The site on this target, a secretion system C-terminal sorting domain-containing protein from unclassified Flavobacteriaceae, posed a problem of mixed chemistry. Its strands and an adjoining loop presented leucine, valine and isoleucine side chains among lysine, arginine and glutamate, so a nanobody had to cover nonpolar surface while accommodating the charges beside it. All structures and effects on binding described here were computed, not measured.

Target sequence: MSCLGLAAQQEAVESFNKNSEEKLAFQLYPNPMTGNTLNIVSDHTGLMSVLVVNILGEVVYETTTYEHFITPNNLKAGIYIVKIMRGGRQGLGRLVVP

Starting nanobody: EVQLLESGGGEVQPGGSLRLSCAASGFTISSVLMSWYRQAPGKQREWVSIIFLLGLTLYAESVKGRFTISRDNAKNTLYLQMSSLRAEDTAVYYCARLRSLLTDDFDNNADYWGQGTLVTVKP

Modelled complex:
Amino acid sequence: MSCLGLAAQQEAVESFNKNSEEKLAFQLYPNPMTGNTLNIVSDHTGLMSVLVVNILGEVVYETTTYEHFITPNNLKAGIYIVKIMRGGRQGLGRLVVP
Amino acid sequence: EVQLLESGGGEVQPGGSLRLSCAASGFTISSVLMSWYRQAPGKQREWVSIIFLLGLTLYAESVKGRFTISRDNAKNTLYLQMSSLRAEDTAVYYCARLRSLLTDDFDNNADYWGQGTLVTVKP
Repeated sequence: MSCLGLAAQQEAVESFNKNSEEKLAFQLYPNPMTGNTLNIVSDHTGLMSVLVVNILGEVVYETTTYEHFITPNNLKAGIYIVKIMRGGRQGLGRLVVP
Repeated sequence: EVQLLESGGGEVQPGGSLRLSCAASGFTISSVLMSWYRQAPGKQREWVSIIFLLGLTLYAESVKGRFTISRDNAKNTLYLQMSSLRAEDTAVYYCARLRSLLTDDFDNNADYWGQGTLVTVKP
């Protein structure tokens, strides 16, 4: 369930939780990740920092980019946690690699 | 039966320190992803920190450098050492065990929660 549609400055921003650390609304696709490119669509733009960690705690990918995607190479099959920073907000999500 | 029992909350002055404990039973804490979450009055519950199976830790940016998650495997206990506390850290803190498959909504990834322990940082 994504929080997409909560625009930052125009309107339609839900009022709850706006006085604390703001969560980045984003989606990862394709998920499961069937190729080499993971798209990251978020409610903010600008420089994005991405960290991909397997469930054991190994960092398998780390990058900073203005793009709306990343190209992690040769991820093994499994479940990963993706931490994203963008626009002063952070998000955590699940990535499945078949 | 899985149980998570938090303790260590209380009132503290700004700049002070507290250590939260979470005694776990019914499973081995080093075999799963464990996390701390918090919920401030009138706000949604938010992720604070996670410890991975091999010991890597990650933190929400608002607490990074001030909070330290750790575990004592012999006592099957998870800890959150909090320092340099601020008024915005006032919240009920929850220990959580995360699902093995996780979900897309990271704030809803726990399959077991403790009852919570209140931390109040006085102005």

Residues were numbered sequentially along each chain, not by an antibody scheme. In the starting model, the binder's CDR2 lay against the target's Leu51, Val53 and the loop from Ile55 to Gly57. CDR3 covered the target's Ile79, Ile81 and Leu92 and formed salt bridges with its Arg94 and Lys23. Each variant was made by replacements in the best binder so far, called the baseline, and was compared with it.

Leu53Ile + Leu102Tyr + Thr103Asp was predicted to impair binding. In the baseline, the binder's Leu53 rested on target Leu56, while Leu102 lay against target Ile81 and Arg94 and made a backbone hydrogen bond to that arginine. The variant could not be placed reliably on the target, and no single replacement could be blamed.

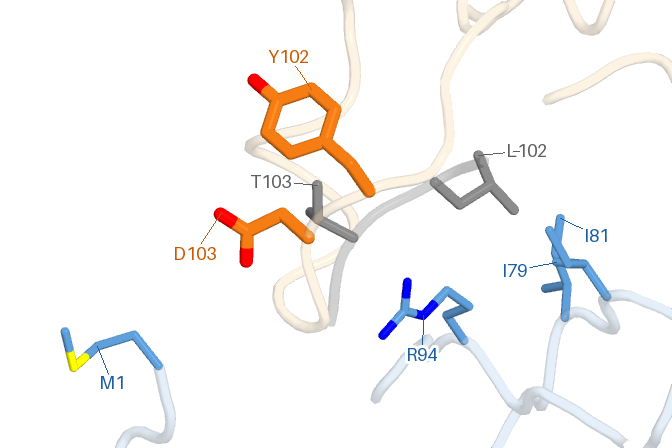
Leu102Tyr + Thr103Asp overlaid on the baseline pose near target Ile79, Ile81 and Arg94, with old side chains gray, new ones orange and target residues blue. These views use one predicted model apiece and draw its polar contacts as dashes; the discussion ignores those that don't recur across predictions.

Thr103Gln gave a far poorer predicted binder. The threonine, in CDR3, had only grazed target Arg94, yet with glutamine there was no dependable model of the complex. Limited room for a longer side chain was one possibility, but so faint a contact did not explain the loss.

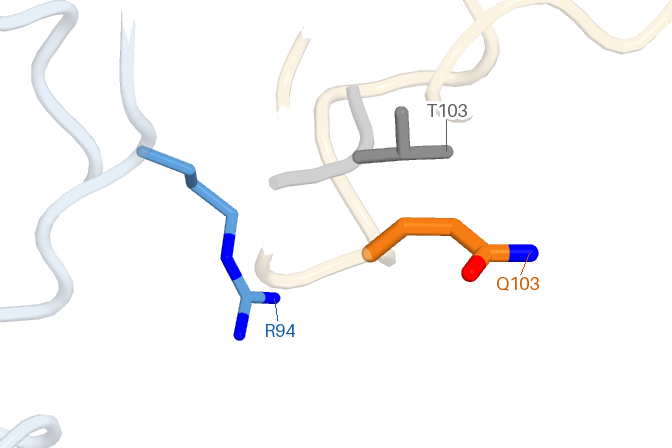
Thr103Gln beside target Arg94.

Arg99Lys left predicted binding essentially unchanged and was not kept. Neither side chain at this CDR3 position made a consistent contact with the target, and the positive charge was preserved.

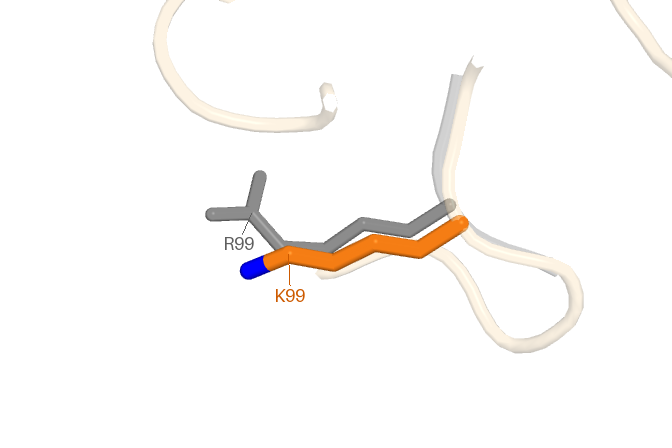
Arg99Lys, with no target residue close enough to draw.

Leu58Arg + Leu102Phe + Thr103Gly was predicted to impair binding severely, and its placement was uncertain. The binder's Leu58 had touched target Leu51, a poor partner for a charged group. The variant also put a ring where Leu102 had fitted against target Ile81 and added a flexible glycine next to it. Any of these could have contributed.

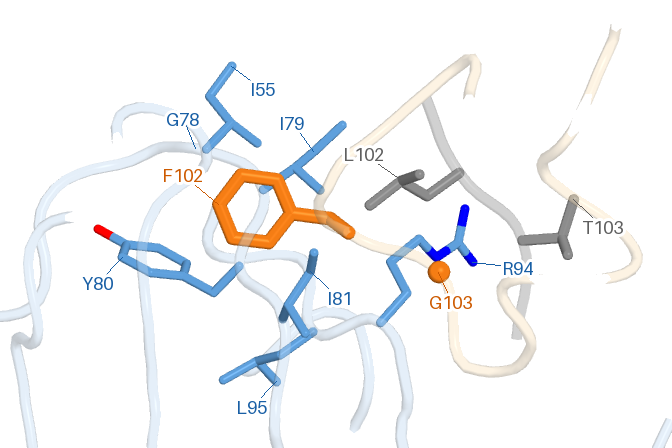
Leu102Phe + Thr103Gly overlaid on the baseline pose near target Ile55, Ile79, Ile81 and Arg94.

With Phe52His + Leu54Val + Asp104Glu, the nanobody was a much poorer predicted binder and had no reliable bound position. The binder's Phe52 had sat among target Val53, Ile55, Leu56, Gly57 and Ile81, surroundings that probably suited the smaller, more polar histidine less well. However, binder Leu54 had also contacted target Leu56, and Asp104 had paired with target Arg94, so the cause was not isolated.

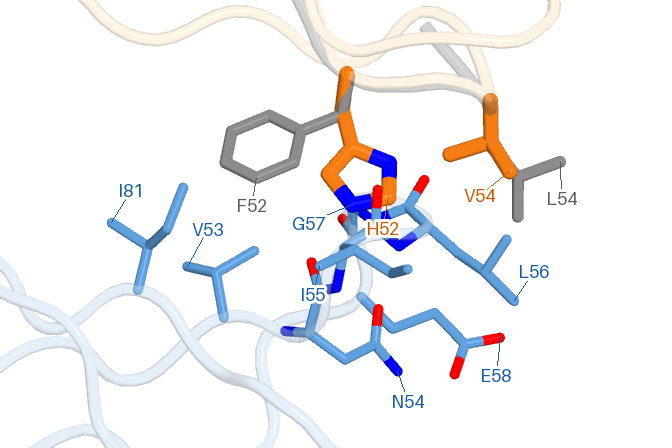
Phe52His + Leu54Val overlaid on the baseline pose near target Val53 to Glu58 and Ile81.

Phe52Lys + Leu53Gly + Leu101Tyr was predicted to impair binding greatly. It put a charge in place of the phenyl ring, removed the side chain that had rested on target Leu56, and enlarged the one against target Ile79. Disrupted nonpolar packing was a reasonable inference, although no trustworthy complex emerged to confirm it.

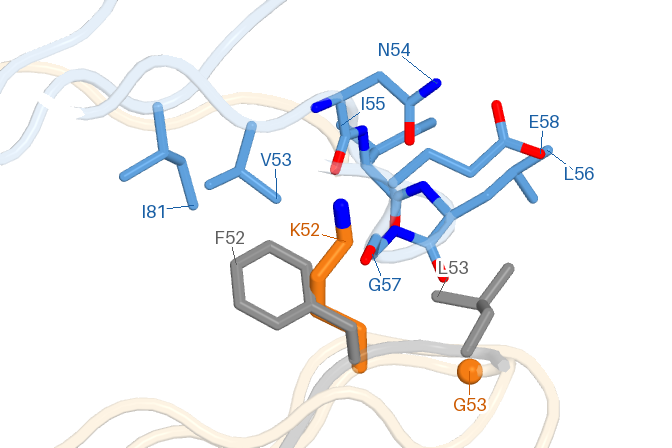
Phe52Lys + Leu53Gly overlaid on the baseline pose near target Val53 to Glu58 and Ile81.

Leu54Lys + Leu58Phe + Thr103Ser was predicted to improve binding and became the baseline. The binder's Lys54 kept the packing and the hydrogen bond between backbones at target Leu56 and added a salt bridge to target Glu58. Lysine can do both jobs because its charge sits at the end of a hydrocarbon chain. The binder's Phe58 reached beyond target Leu51 to Val53 and Lys83, while Ser103 only brushed target Arg94, as threonine had.

Elsewhere, binder Leu33 met target Ile55 and binder Tyr59 gained a backbone hydrogen bond to target Gln90, while binder Glu61 lost its salt bridge with target Lys83. The new contacts pointed to the CDR2 replacements, but the credit belonged to the three together.

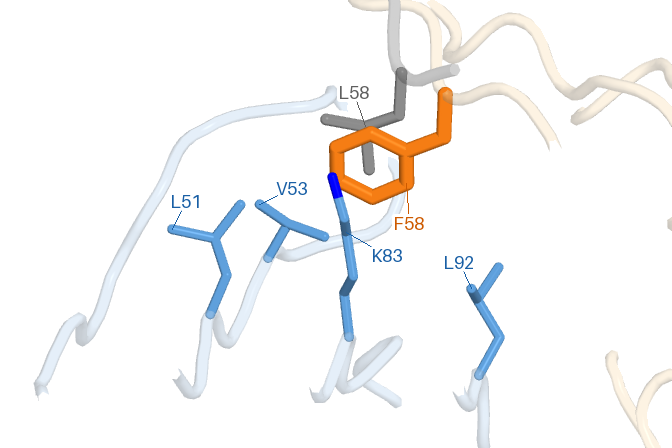
Leu58Phe among target Leu51, Val53, Lys83 and Leu92.

Phe106Trp produced a better predicted binder and was carried forward. Both rings lay on target Ile81 and Leu92, and the larger indole plausibly covered them more fully. The binder's Glu46 also gained a salt bridge with target Lys23, and its Ser62 a backbone hydrogen bond to target Glu22, while its Glu61 left target Met85. Part of the benefit may therefore have come from a small shift in how the nanobody sat.

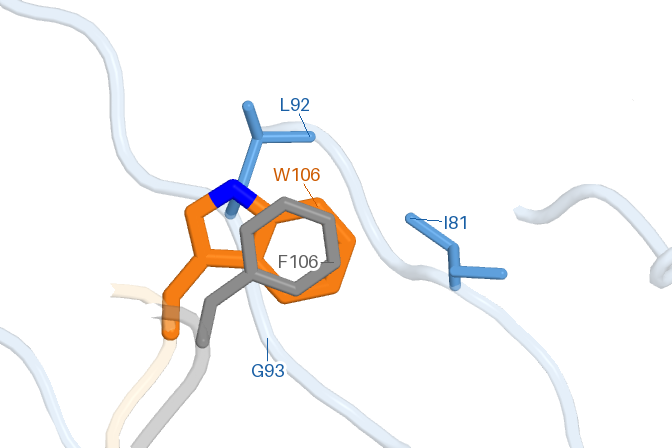
Phe106Trp beside target Ile81, Leu92 and Gly93.

Leu56Arg + Phe58Arg + Leu101Pro was a far poorer predicted binder, with no credible docked arrangement. The binder's Leu56 had touched target Gly57, and Phe58 had spanned target Leu51, Val53, Lys83 and Leu92. Arginines would bring positive charge to a largely nonpolar patch that already held a lysine. Proline, which lacks an amide hydrogen and constrains the chain, might also have disturbed the backbone hydrogen bond from Leu101 to target Arg94.

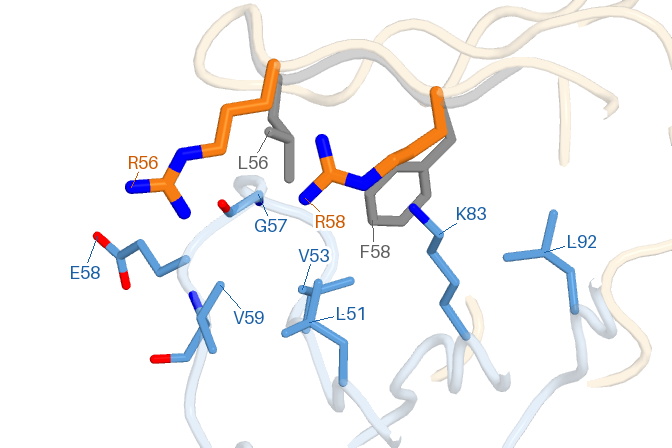
Leu56Arg + Phe58Arg overlaid on the baseline pose near target Leu51, Val53, Gly57, Lys83 and Leu92.

Arg99Lys, made this time in the baseline containing Trp106, was predicted to improve binding and was retained. The position still had no consistent target contact. Further along CDR3, however, Leu102 gained packing against target Ile79, Ile81 and Arg94, while Leu101 gave up target Ile81. This suggested an indirect adjustment of the loop, one that depended on the surrounding sequence, since the same replacement had been neutral in the starting design.

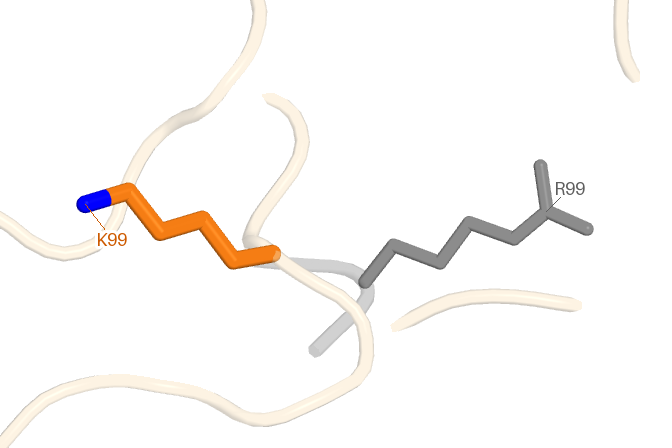
Arg99Lys, with no target residue within drawing range.

Tyr59Trp was predicted to impair binding sharply. The backbone hydrogen bond from this CDR2 position to target Gln90 survived, and binder Lys64 no longer lay near the like charge of target Lys83, which would ordinarily be welcome. The contacts did not account for the result.

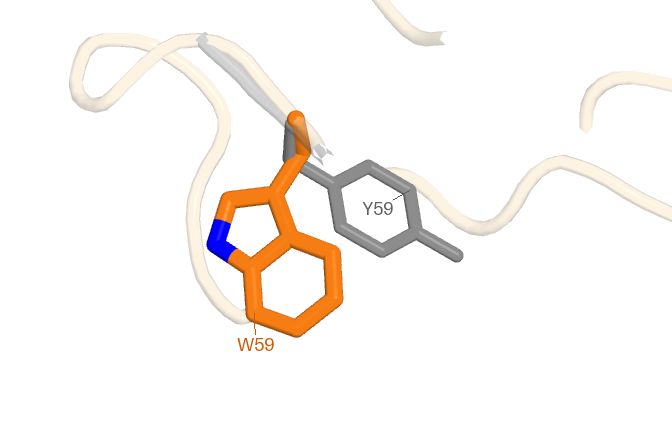
Tyr59Trp, with no target residue near enough to show.

Ser103Tyr made the nanobody a much poorer predicted binder. Tyrosine still only skimmed target Arg94, but contacts disappeared elsewhere: target Ile55 lost its packing with binder Leu33 and its backbone hydrogen bond with binder Leu53, and binder Glu61 no longer lay against target Gln90. Together with the glutamine result, this suggested that a large side chain at position 103 unsettled the wider interface.

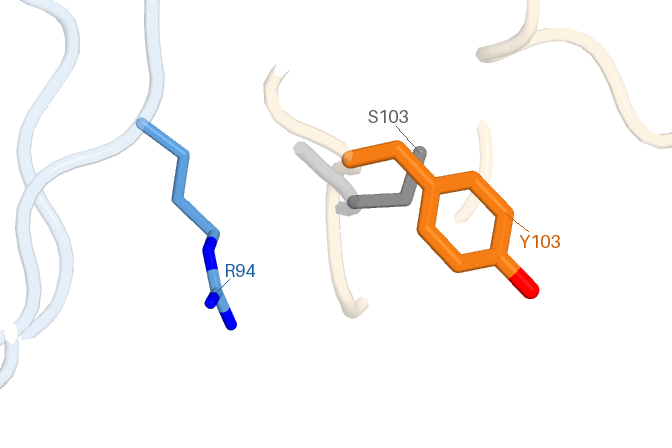
Ser103Tyr beside target Arg94.

For Phe58Leu + Leu101Asn + Asp104Thr, the prediction was heavily impaired binding. Of the target residues that Phe58 had covered, leucine reached only Leu51. Asn101 kept the backbone hydrogen bond to target Arg94 but lost target Ile79, and Thr104 could not replace the salt bridge to that arginine. The pairing of binder Lys54 with target Glu58 was among several further losses in CDR2. Binder Glu61 regained its links to target Lys83 and Gln90, evidently without compensating.

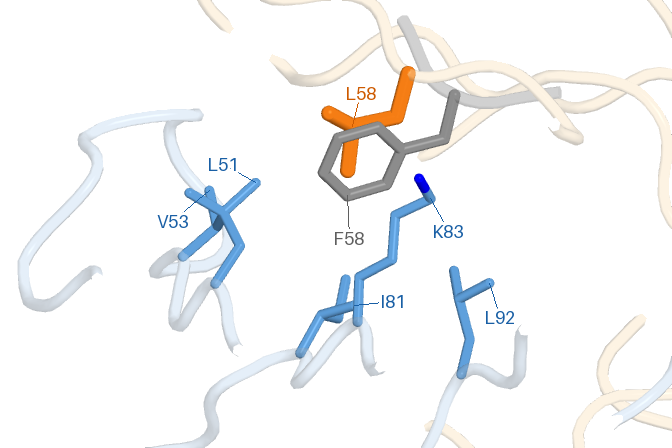
Phe58Leu among target Leu51, Val53, Ile81, Lys83 and Leu92.

Leu102Ile was a far poorer predicted binder. Isoleucine preserved the packing and backbone hydrogen bond at target Arg94 but no longer touched target Ile79 or Ile81, and binder Leu33 lost target Ile55. Because the two side chains are isomers, shape was the likely cause: branching nearer the backbone seemed to leave less bulk where the target's isoleucines could meet it.

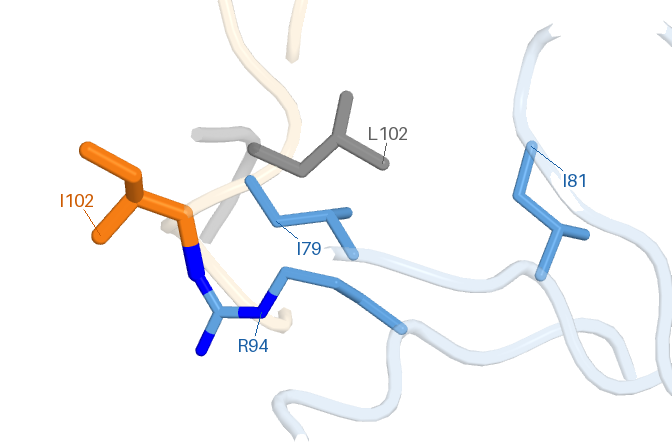
Leu102Ile beside target Ile79, Ile81 and Arg94.

Leu53Phe + Tyr59Trp + Leu102Ile was predicted to impair binding drastically and could not be positioned with confidence. The binder's Leu53 had lain on target Leu56, with its backbone bonded to that of target Ile55. Since the other two replacements had each been very damaging alone, the variant revealed little about phenylalanine at position 53.

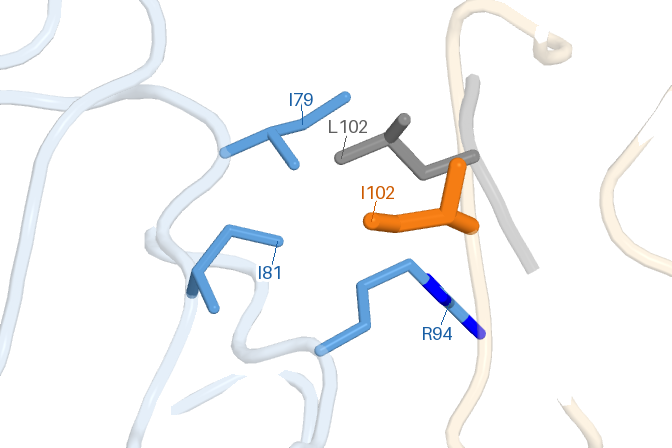
Leu102Ile with target Ile79, Ile81 and Arg94.

Tyr59Arg made no appreciable difference to predicted binding, and tyrosine stayed. The backbone hydrogen bond to target Gln90 persisted, binder Glu61 gained one to the same residue, and binder Lys64 was no longer close to target Lys83. Position 59 thus did not appear to need an aromatic ring, and the trouble with tryptophan may have lain in its particular rigid bulk.

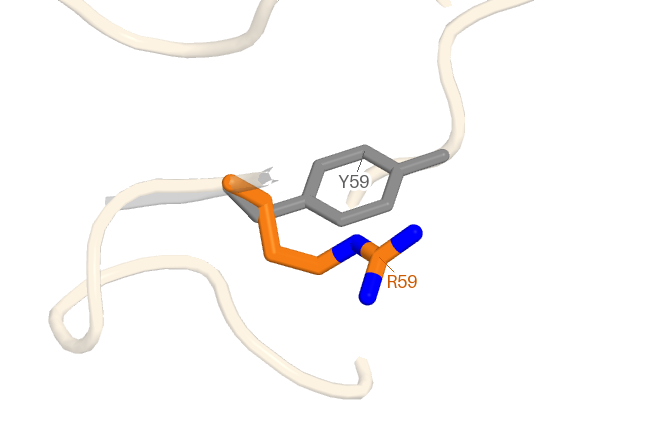
Tyr59Arg, with no target residue close enough to draw.

Phe52Arg yielded a much poorer predicted binder, with no reliable model of the complex. The phenyl ring had joined the target's Ile55, Leu56 and Gly57 to Val53 and Ile81 on its strands, and burying a charged group there would probably be costly. This variant isolated position 52 and agreed with the losses in the combinations containing histidine or lysine.

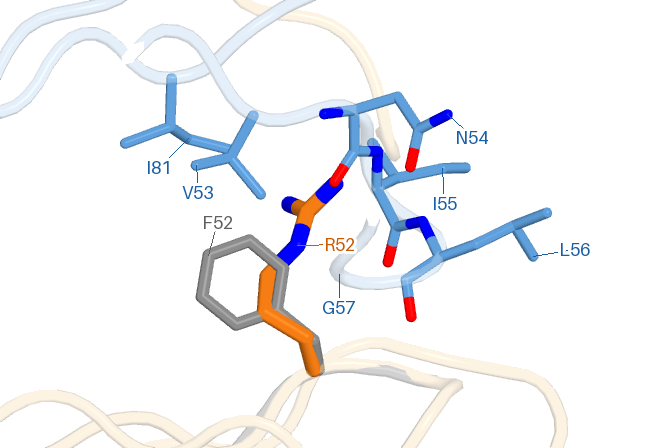
Phe52Arg overlaid on the baseline pose near target Val53 to Gly57 and Ile81.

Leu56Phe in the binder was predicted to impair binding strongly. Leucine had touched target Val53 and Gly57, whereas the ring kept only Gly57. Binder Leu33 also lost target Ile55, and Leu101 lost both target Ile79 and its hydrogen bond to target Arg94. The ring probably fitted poorly enough to shift the other loops.

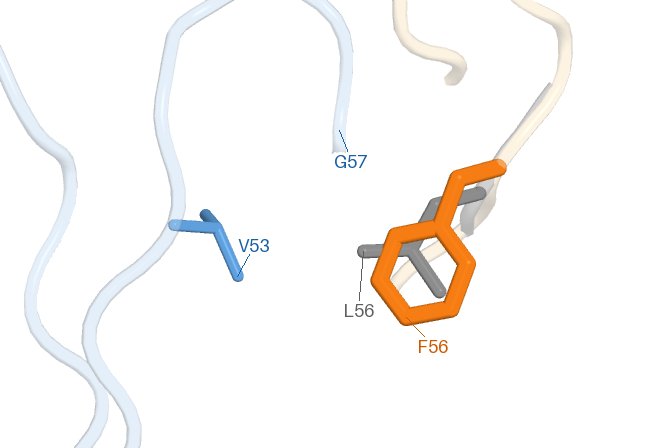
Leu56Phe beside target Val53 and Gly57.

The best design overall carried Leu54Lys + Leu58Phe + Arg99Lys + Thr103Ser + Phe106Trp. It was a far better predicted binder than the starting nanobody, and its interface was modelled with confidence.

Final nanobody: EVQLLESGGGEVQPGGSLRLSCAASGFTISSVLMSWYRQAPGKQREWVSIIFLKGLTFYAESVKGRFTISRDNAKNTLYLQMSSLRAEDTAVYYCARLKSLLSDDWDNNADYWGQGTLVTVKP

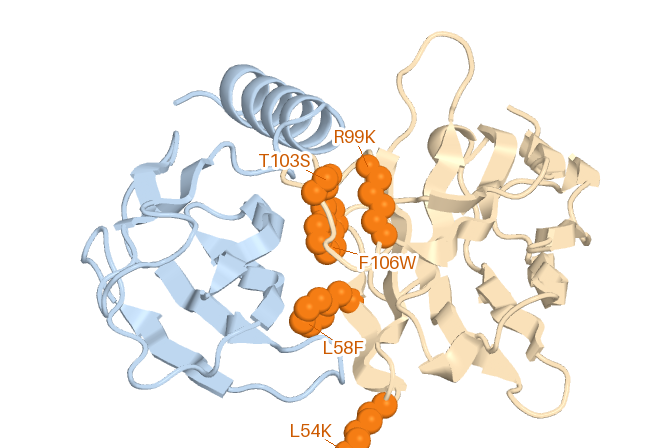
The whole final complex, with the target pale blue, the binder pale orange and the side chains that differ from the start as orange spheres.

The predictions favored a binder with closely fitted nonpolar side chains at the center of the interface. That meant phenylalanine at 52 between the target's loop and strands, phenylalanine at 58 over target Leu51 and Val53, and tryptophan at 106 on target Ile81 and Leu92. Leucine was preferred at binder positions 56 and 102, and it also served at 53 and 101, which were changed only in combinations. The favored charges faced complementary ones: binder Lys54 with target Glu58, binder Asp104 with target Arg94, and binder Glu46 and Asp107 with target Lys23. Backbone hydrogen bonds to target Ile55, Leu56, Gln90 and Arg94 completed the interface, alongside a small serine at binder position 103 and, in this sequence context, lysine at 99.

The predictions disfavored charge at binder position 52, large side chains at 103, tryptophan at 59, phenylalanine at 56 and isoleucine at 102. Arginine at 56 or 58 and proline at 101 were also suspect, although they appeared only with other replacements. Nonpolar character alone was not enough, and added bulk appeared to help only where the target offered a matching surface.